# Nanobody replacements at the surface of TsaE

The target is TsaE from Candidatus Uhrbacteria, a tRNA threonylcarbamoyladenosine biosynthesis protein, possibly represented here by a single domain. The binder is a 116-residue nanobody.

Target sequence: MISNSLEQTKQIAHEFASTLVGGDVVFLEGDLGAGKTTFVQGILEAFGYTEPVRSPTFSIMNMYAIVNHPTIERVIHLDFYRFETPEEIRSLGLEEMMEDKKNVFLIEWPEKGLEKESGIRYTKRIKFTALGDKTREIFF

Starting nanobody: EVQLVESGGGLVQAGGSLRLSCAASGSISNILAMGWYRQAPGKQRVVVASITTSGLIAYSNSVKGRFTISRDNAKNTVYLQMNSLKPEDTAVYYCWLHKYSGIYYWGQGTQVTVSS

The target's site comprises helical residues (H14, E15, F16, S18, T19, E45, A46, F47) and loop residues (V21, G48, V67 to T71). Numbering is sequential along each chain and follows no antibody scheme. All structures, and all gains, losses and ties in binding, are computed estimates rather than measurements. Each variant carries one replacement in the parent sequence, the best design up to that point.

## 1. L to A at position 56

The binder's L56, in CDR2, lies against target E15 and T19. Set against the parent sequence, the alanine variant is predicted to bind less well and is dropped. It has no reliably modelled pose, so lost nonpolar surface is only a tentative explanation.

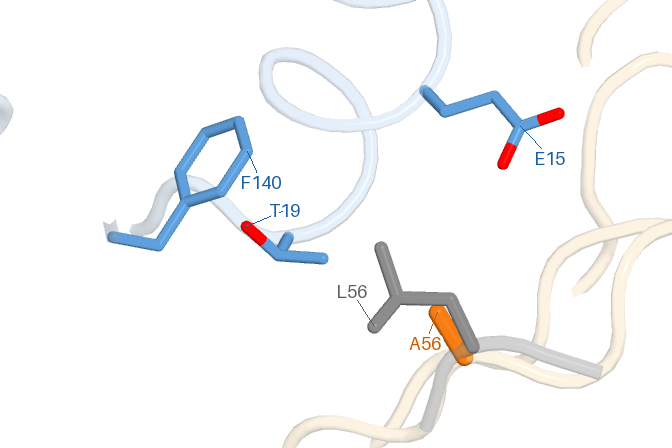
L to A at position 56 beside target E15, T19 and F140, with the old side chain gray, the new one orange and target residues blue. These views use one predicted model apiece and draw its polar contacts as dashes; the text counts only contacts that most of the models share.

## 2. A to G at position 33

The binder's A33, in CDR1, only grazes target S18. The glycine variant is expected to bind more strongly and becomes the parent sequence. G33 is just as marginal a contact, while binder S54 gains a backbone hydrogen bond to target E15 and binder L56 leaves target T19. Removing the methyl group may let the neighboring loops settle differently.

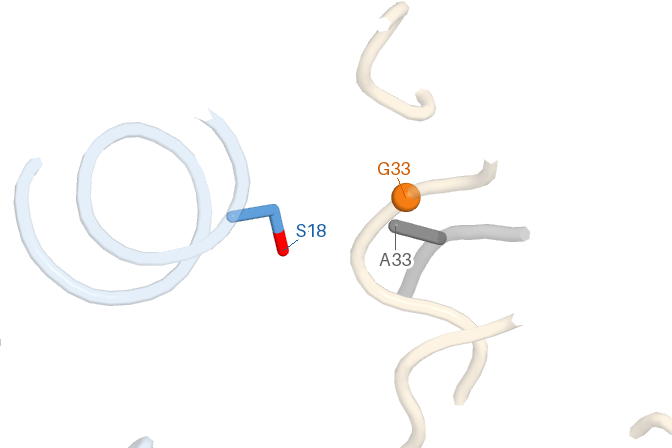
A to G at position 33, with target S18.

## 3. S to G at position 101

The binder's S101, in CDR3, makes slight contact with target E45 through G48. Predicted binding with glycine is far better than that of the parent sequence, and the replacement is kept.

G101 forms a backbone-to-backbone hydrogen bond with target A46. Binder R45, Y100 and W106 gain packing against target P70, E45 and N68, respectively. Binder A58 leaves target T19, and binder Y104 loses its hydrogen bond to target H69 and its contact with P70. Glycine's small size and flexibility probably let the main chain approach the end of the target helix.

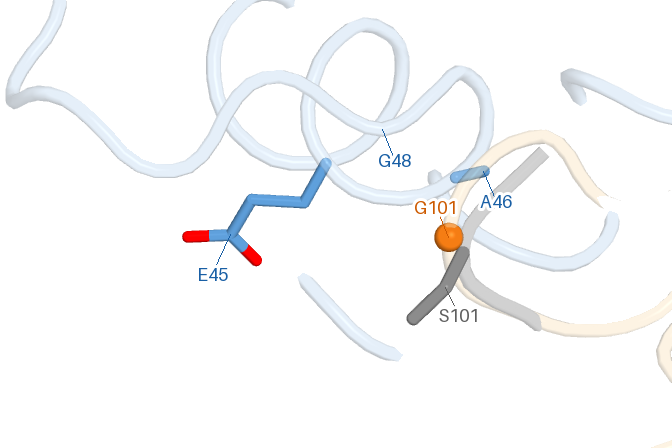
S to G at position 101, with target E45, A46 and G48.

## 4. Y to F at position 100

The binder's Y100, in CDR3, rests on target H14 and E45. Phenylalanine sharply reduces predicted affinity and is not kept. F100 retains both contacts and adds target A46. Binder Y37 and R45 lose their packing on target P70, while binder Y104 shifts from target F47 to P70. The missing hydroxyl may suit these polar neighbors, although no hydrogen bond is identified for it.

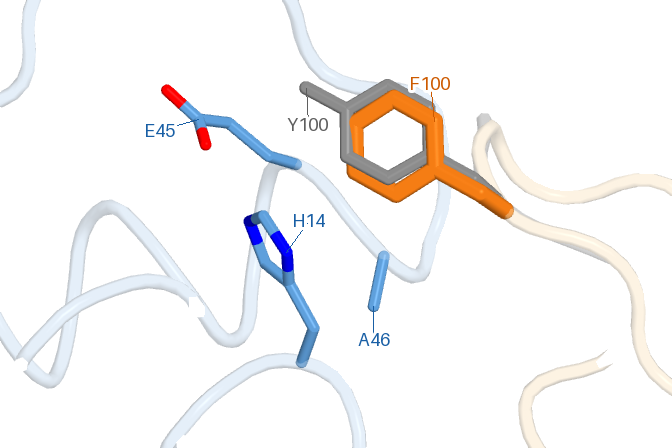
Y to F at position 100, with target H14, E45 and A46.

## 5. T to P at position 53

The binder's T53, in CDR2, scarcely reaches target E15. Compared with the parent sequence, the proline variant is computed to be superior and is carried forward. P53 packs against E15, binder L32 gains a backbone hydrogen bond to target S18, and binder L56 and A58 meet target F140 and T19, respectively. Proline may hold the loop in a shape that fits the helix.

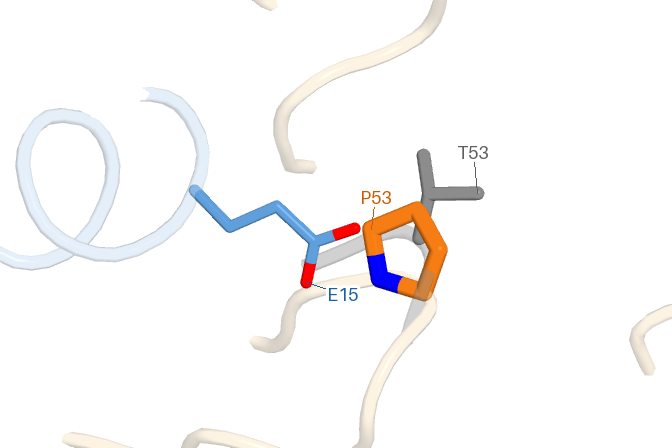
T to P at position 53, with target E15.

## 6. T to N at position 52

The binder's T52, in CDR2, both hydrogen-bonds to and packs against target E15. The asparagine variant is expected to bind far more weakly, so threonine stays. N52 still touches E15 but bonds to its backbone instead. The longer amide apparently cannot reproduce the threonine hydroxyl's bond to the glutamate side chain.

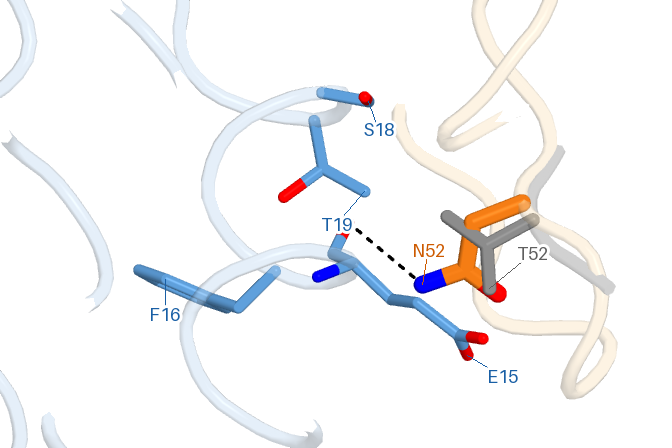
T to N at position 52, with target E15, F16, S18 and T19.

## 7. Y to F at position 104

The binder's Y104, in CDR3, leans on target H69. Modelled binding with phenylalanine is better, and this variant becomes the parent sequence.

F104 contacts target F47, N68 and H69. Binder R45 hydrogen-bonds to the backbone of target P70, and binder W96 packs on that proline, while the binder's L56 and A58 lose target F140 and T19. Without a hydroxyl to accommodate, the ring probably sits more snugly between helix and loop.

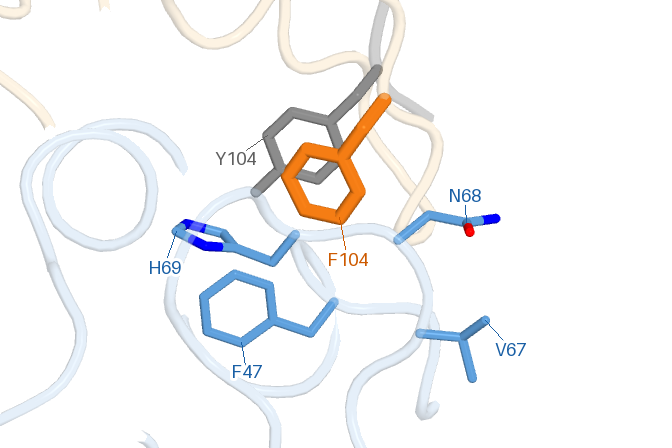
Y to F at position 104, with target F47, V67, N68 and H69.

## 8. Y to K at position 100

The binder's Y100 spans target H14 and E45. Lysine lowers predicted affinity and is discarded. K100 touches only H14, and binder G101 loses its backbone bond to target A46. Despite its positive charge, lysine does not engage E45, suggesting that charge alone is no substitute for tyrosine's shape and polar tip.

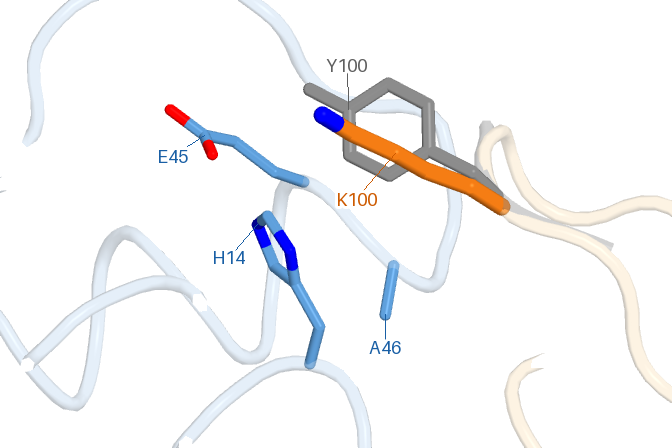
Y to K at position 100, with target H14, E45 and A46.

## 9. H to T at position 98

The binder's H98, in CDR3, hydrogen-bonds to target S18 and the A46 backbone, and packs against both residues and F47. Beside the parent sequence, the threonine variant is predicted to be inferior and is set aside.

T98 only brushes S18. Binder R45 loses target P70, which binder F104 now touches, and binder L56 moves from target E15 to F16 and F140. Threonine is probably too short to bridge the two helices as histidine does.

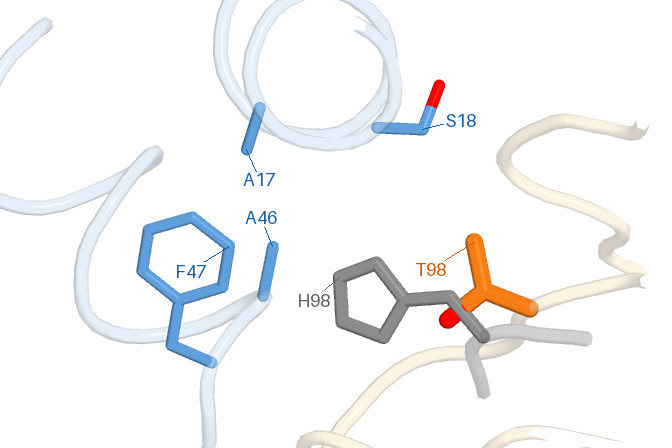
H to T at position 98, with target A17, S18, A46 and F47.

## 10. T to I at position 52

The binder's T52 meets target E15 through packing and a hydrogen bond. The isoleucine variant is expected to show much weaker binding and is not retained. I52 keeps the packing but cannot form the bond. Binder L56 also leaves E15, while binder W96 gains target S18. Together with the asparagine result, this suggests a need for a short, hydroxyl-bearing side chain.

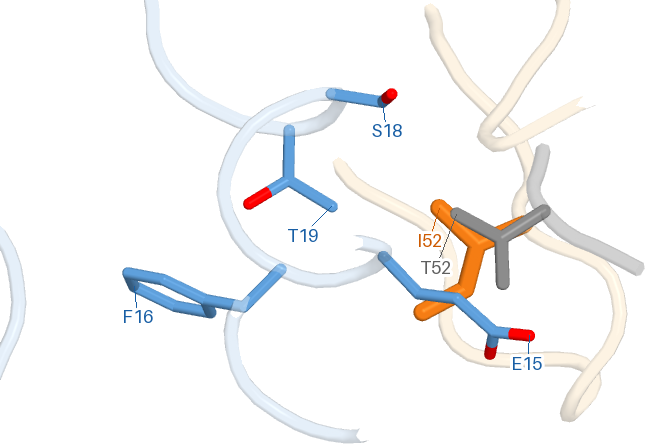
T to I at position 52, with target E15, F16, S18 and T19.

## 11. L to M at position 32

The binder's L32, in CDR1, contacts target H14 and A46, and its backbone bonds to target S18. Predicted binding with methionine is worse, so leucine remains. M32 preserves the H14 contact and the backbone bond but loses A46. Branched leucine seems to fill the space between the helices better.

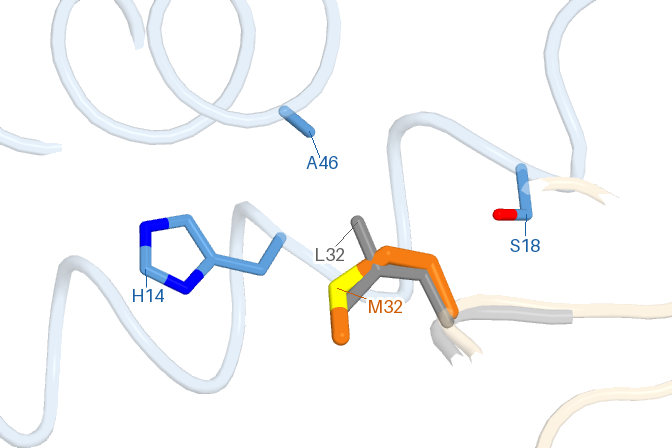
L to M at position 32, with target H14, S18 and A46.

## 12. F to D at position 104

The binder's F104 sits against target F47, N68 and H69. Aspartate greatly reduces computed affinity and is rejected. No dependable pose emerges, but a short, charged group is plausibly a poor match for a partly aromatic surface.

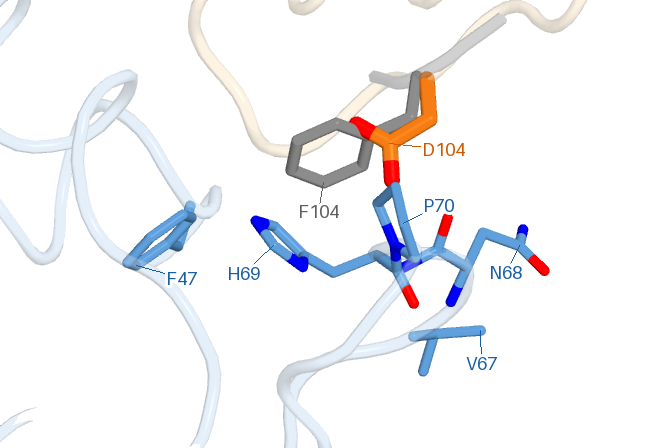
F to D at position 104, laid onto the earlier design's pose, with target F47 and V67 to P70.

## 13. S to T at position 54

The binder's S54, in CDR2, hydrogen-bonds to target E15 through both backbone and side chain. The threonine variant is indistinguishable from the parent sequence in predicted binding, and serine stays. T54 keeps both bonds and adds packing on E15. The shared hydroxyl probably does the useful work, with the extra methyl group adding little.

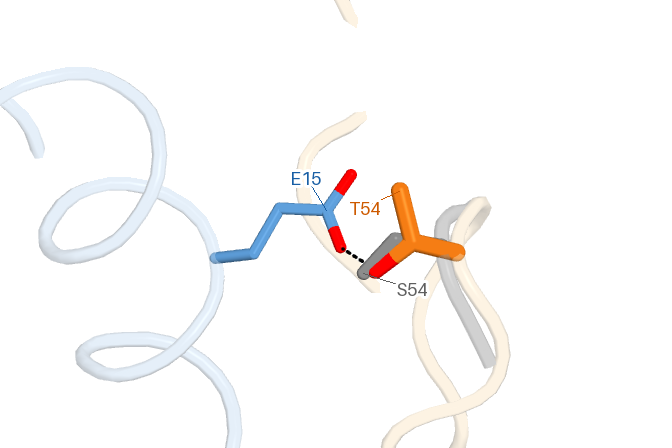
S to T at position 54, with target E15.

## 14. Y to L at position 100

The binder's Y100 lies across target H14 and E45. The leucine variant is expected to bind more weakly and is dropped. L100 reaches only H14, and the backbone bond of binder G101 switches from target A46 to E45. Leucine lacks tyrosine's reach and polar tip, which may allow the loop to slip.

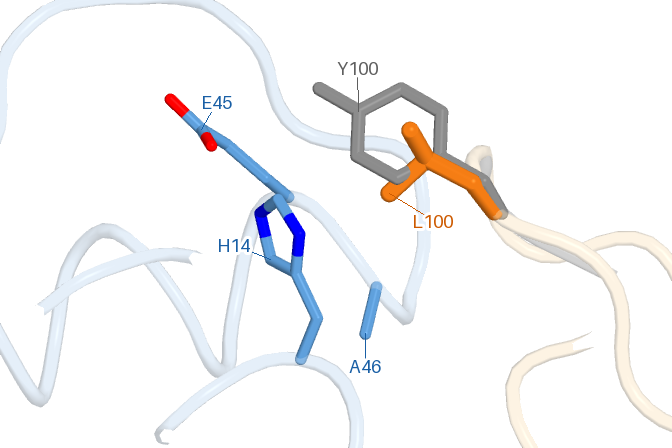
Y to L at position 100, with target H14, E45 and A46.

## 15. F to S at position 104

The ring of binder F104 covers target F47, N68 and H69. Modelled binding with serine is far worse, leaving the parent sequence unchanged. The variant cannot be placed with confidence. Because serine is uncharged, the loss of the ring may be damaging in itself.

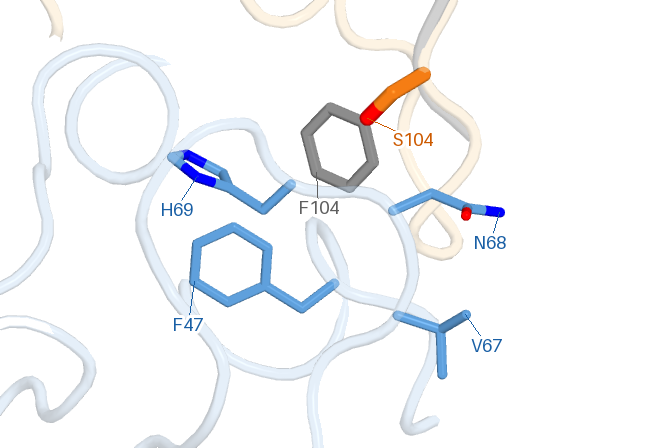
F to S at position 104, laid onto the earlier design's pose, with target F47, V67, N68 and H69.

## 16. F to K at position 104

The binder's F104 has target F47, N68 and H69 as its partners. Lysine strongly reduces predicted affinity and is not adopted. The pose is again uncertain. A long, flexible chain seems no better a substitute for a flat, nonpolar ring than the short polar ones.

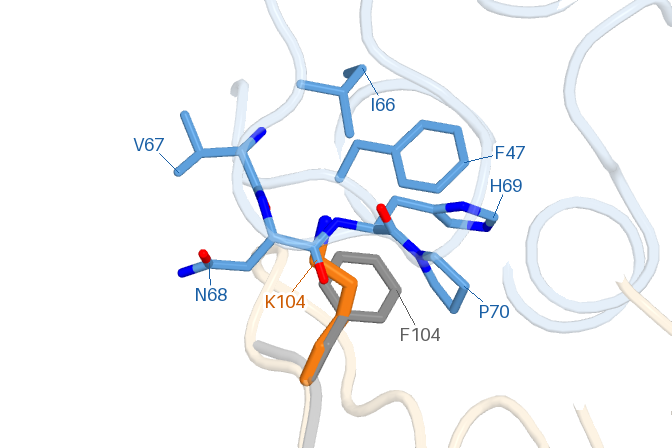
F to K at position 104, laid onto the earlier design's pose, with target F47 and I66 to P70.

## 17. Y to F at position 100

The binder's Y100 contacts target H14 and E45 in a parent sequence that, unlike that of variant 4, includes P53 and F104. Against it, the phenylalanine variant is predicted to be far inferior and is discarded.

F100 again adds target A46, while binder R45 loses its bond to the backbone of target P70. The repeated result points to the hydroxyl, but the contacts do not explain why phenylalanine costs more than lysine or leucine.

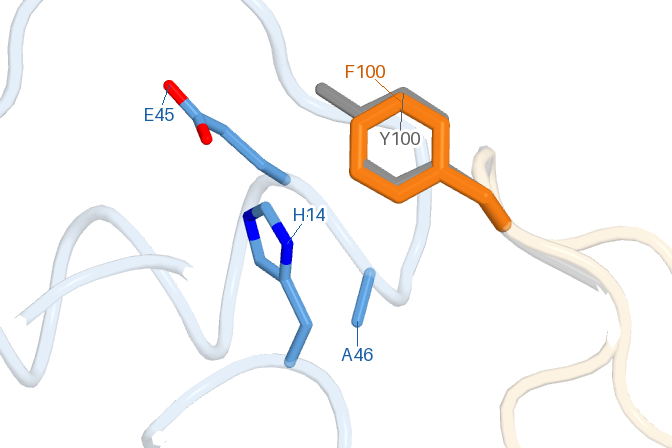
Y to F at position 100, with target H14, E45 and A46.

## 18. G to L at position 102

The binder's G102, in CDR3, forms a backbone-to-backbone hydrogen bond with target A46. The leucine variant is expected to bind far more weakly, so glycine stays.

L102 gives up that bond and packs on target F47, N68 and H69, the surface used by binder F104. F104 gains target P70, binder R45 loses it, and binder L56 moves from target E15 to F16 and F140. The added bulk probably crowds the loop out of position.

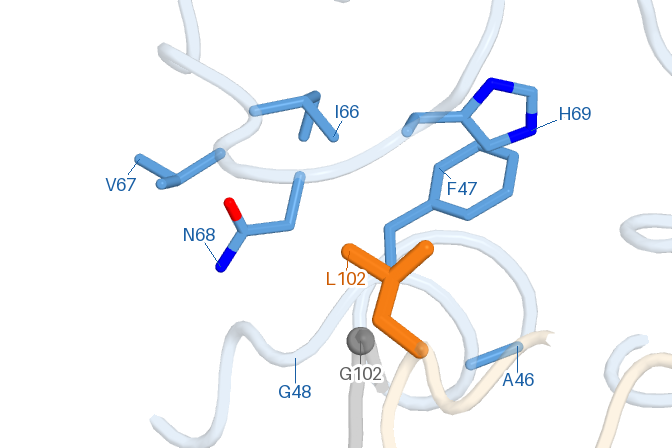
G to L at position 102, with target A46 to G48 and I66 to H69.

## The resulting design and the target's preferences

The best design is variant 7, which combines A to G at position 33, T to P at position 53, S to G at position 101 and Y to F at position 104. It is predicted to bind far better than the starting nanobody, with a confidently modelled interface.

Final nanobody: EVQLVESGGGLVQAGGSLRLSCAASGSISNILGMGWYRQAPGKQRVVVASITPSGLIAYSNSVKGRFTISRDNAKNTVYLQMNSLKPEDTAVYYCWLHKYGGIFYWGQGTQVTVSS

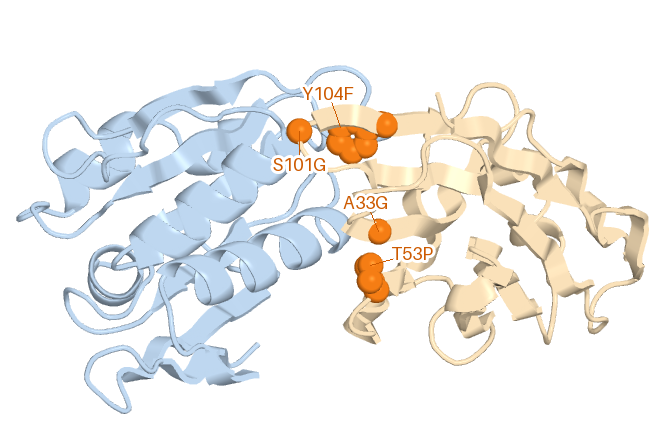
The final complex, with the target pale blue, the binder pale orange and side chains that differ from the start as orange spheres.

Around target E15, the predictions favor a binder with threonine at position 52, proline at 53, serine or threonine at 54 and leucine at 56. Between the target's helices, they favor leucine at binder position 32, with glycine beside it at 33, and histidine at 98 to link target S18 and A46. Tyrosine is preferred at binder position 100, against target H14 and E45, and glycines at 101 and 102 let the backbone bond to target A46.

Target F47, N68 and H69 are best matched by phenylalanine at binder position 104. The binder's Y37, R45, V47, W96 and W106, none of them varied, complete the interface around target V21, N68, P70 and T71.

The predictions argue against small or charged residues at binder position 104, bulk at 102, shorter side chains at 56 and 98, and loss of the hydroxyl at 52 or 100. Extra packing alone does not ensure a predicted gain, especially when it displaces a hydrogen bond.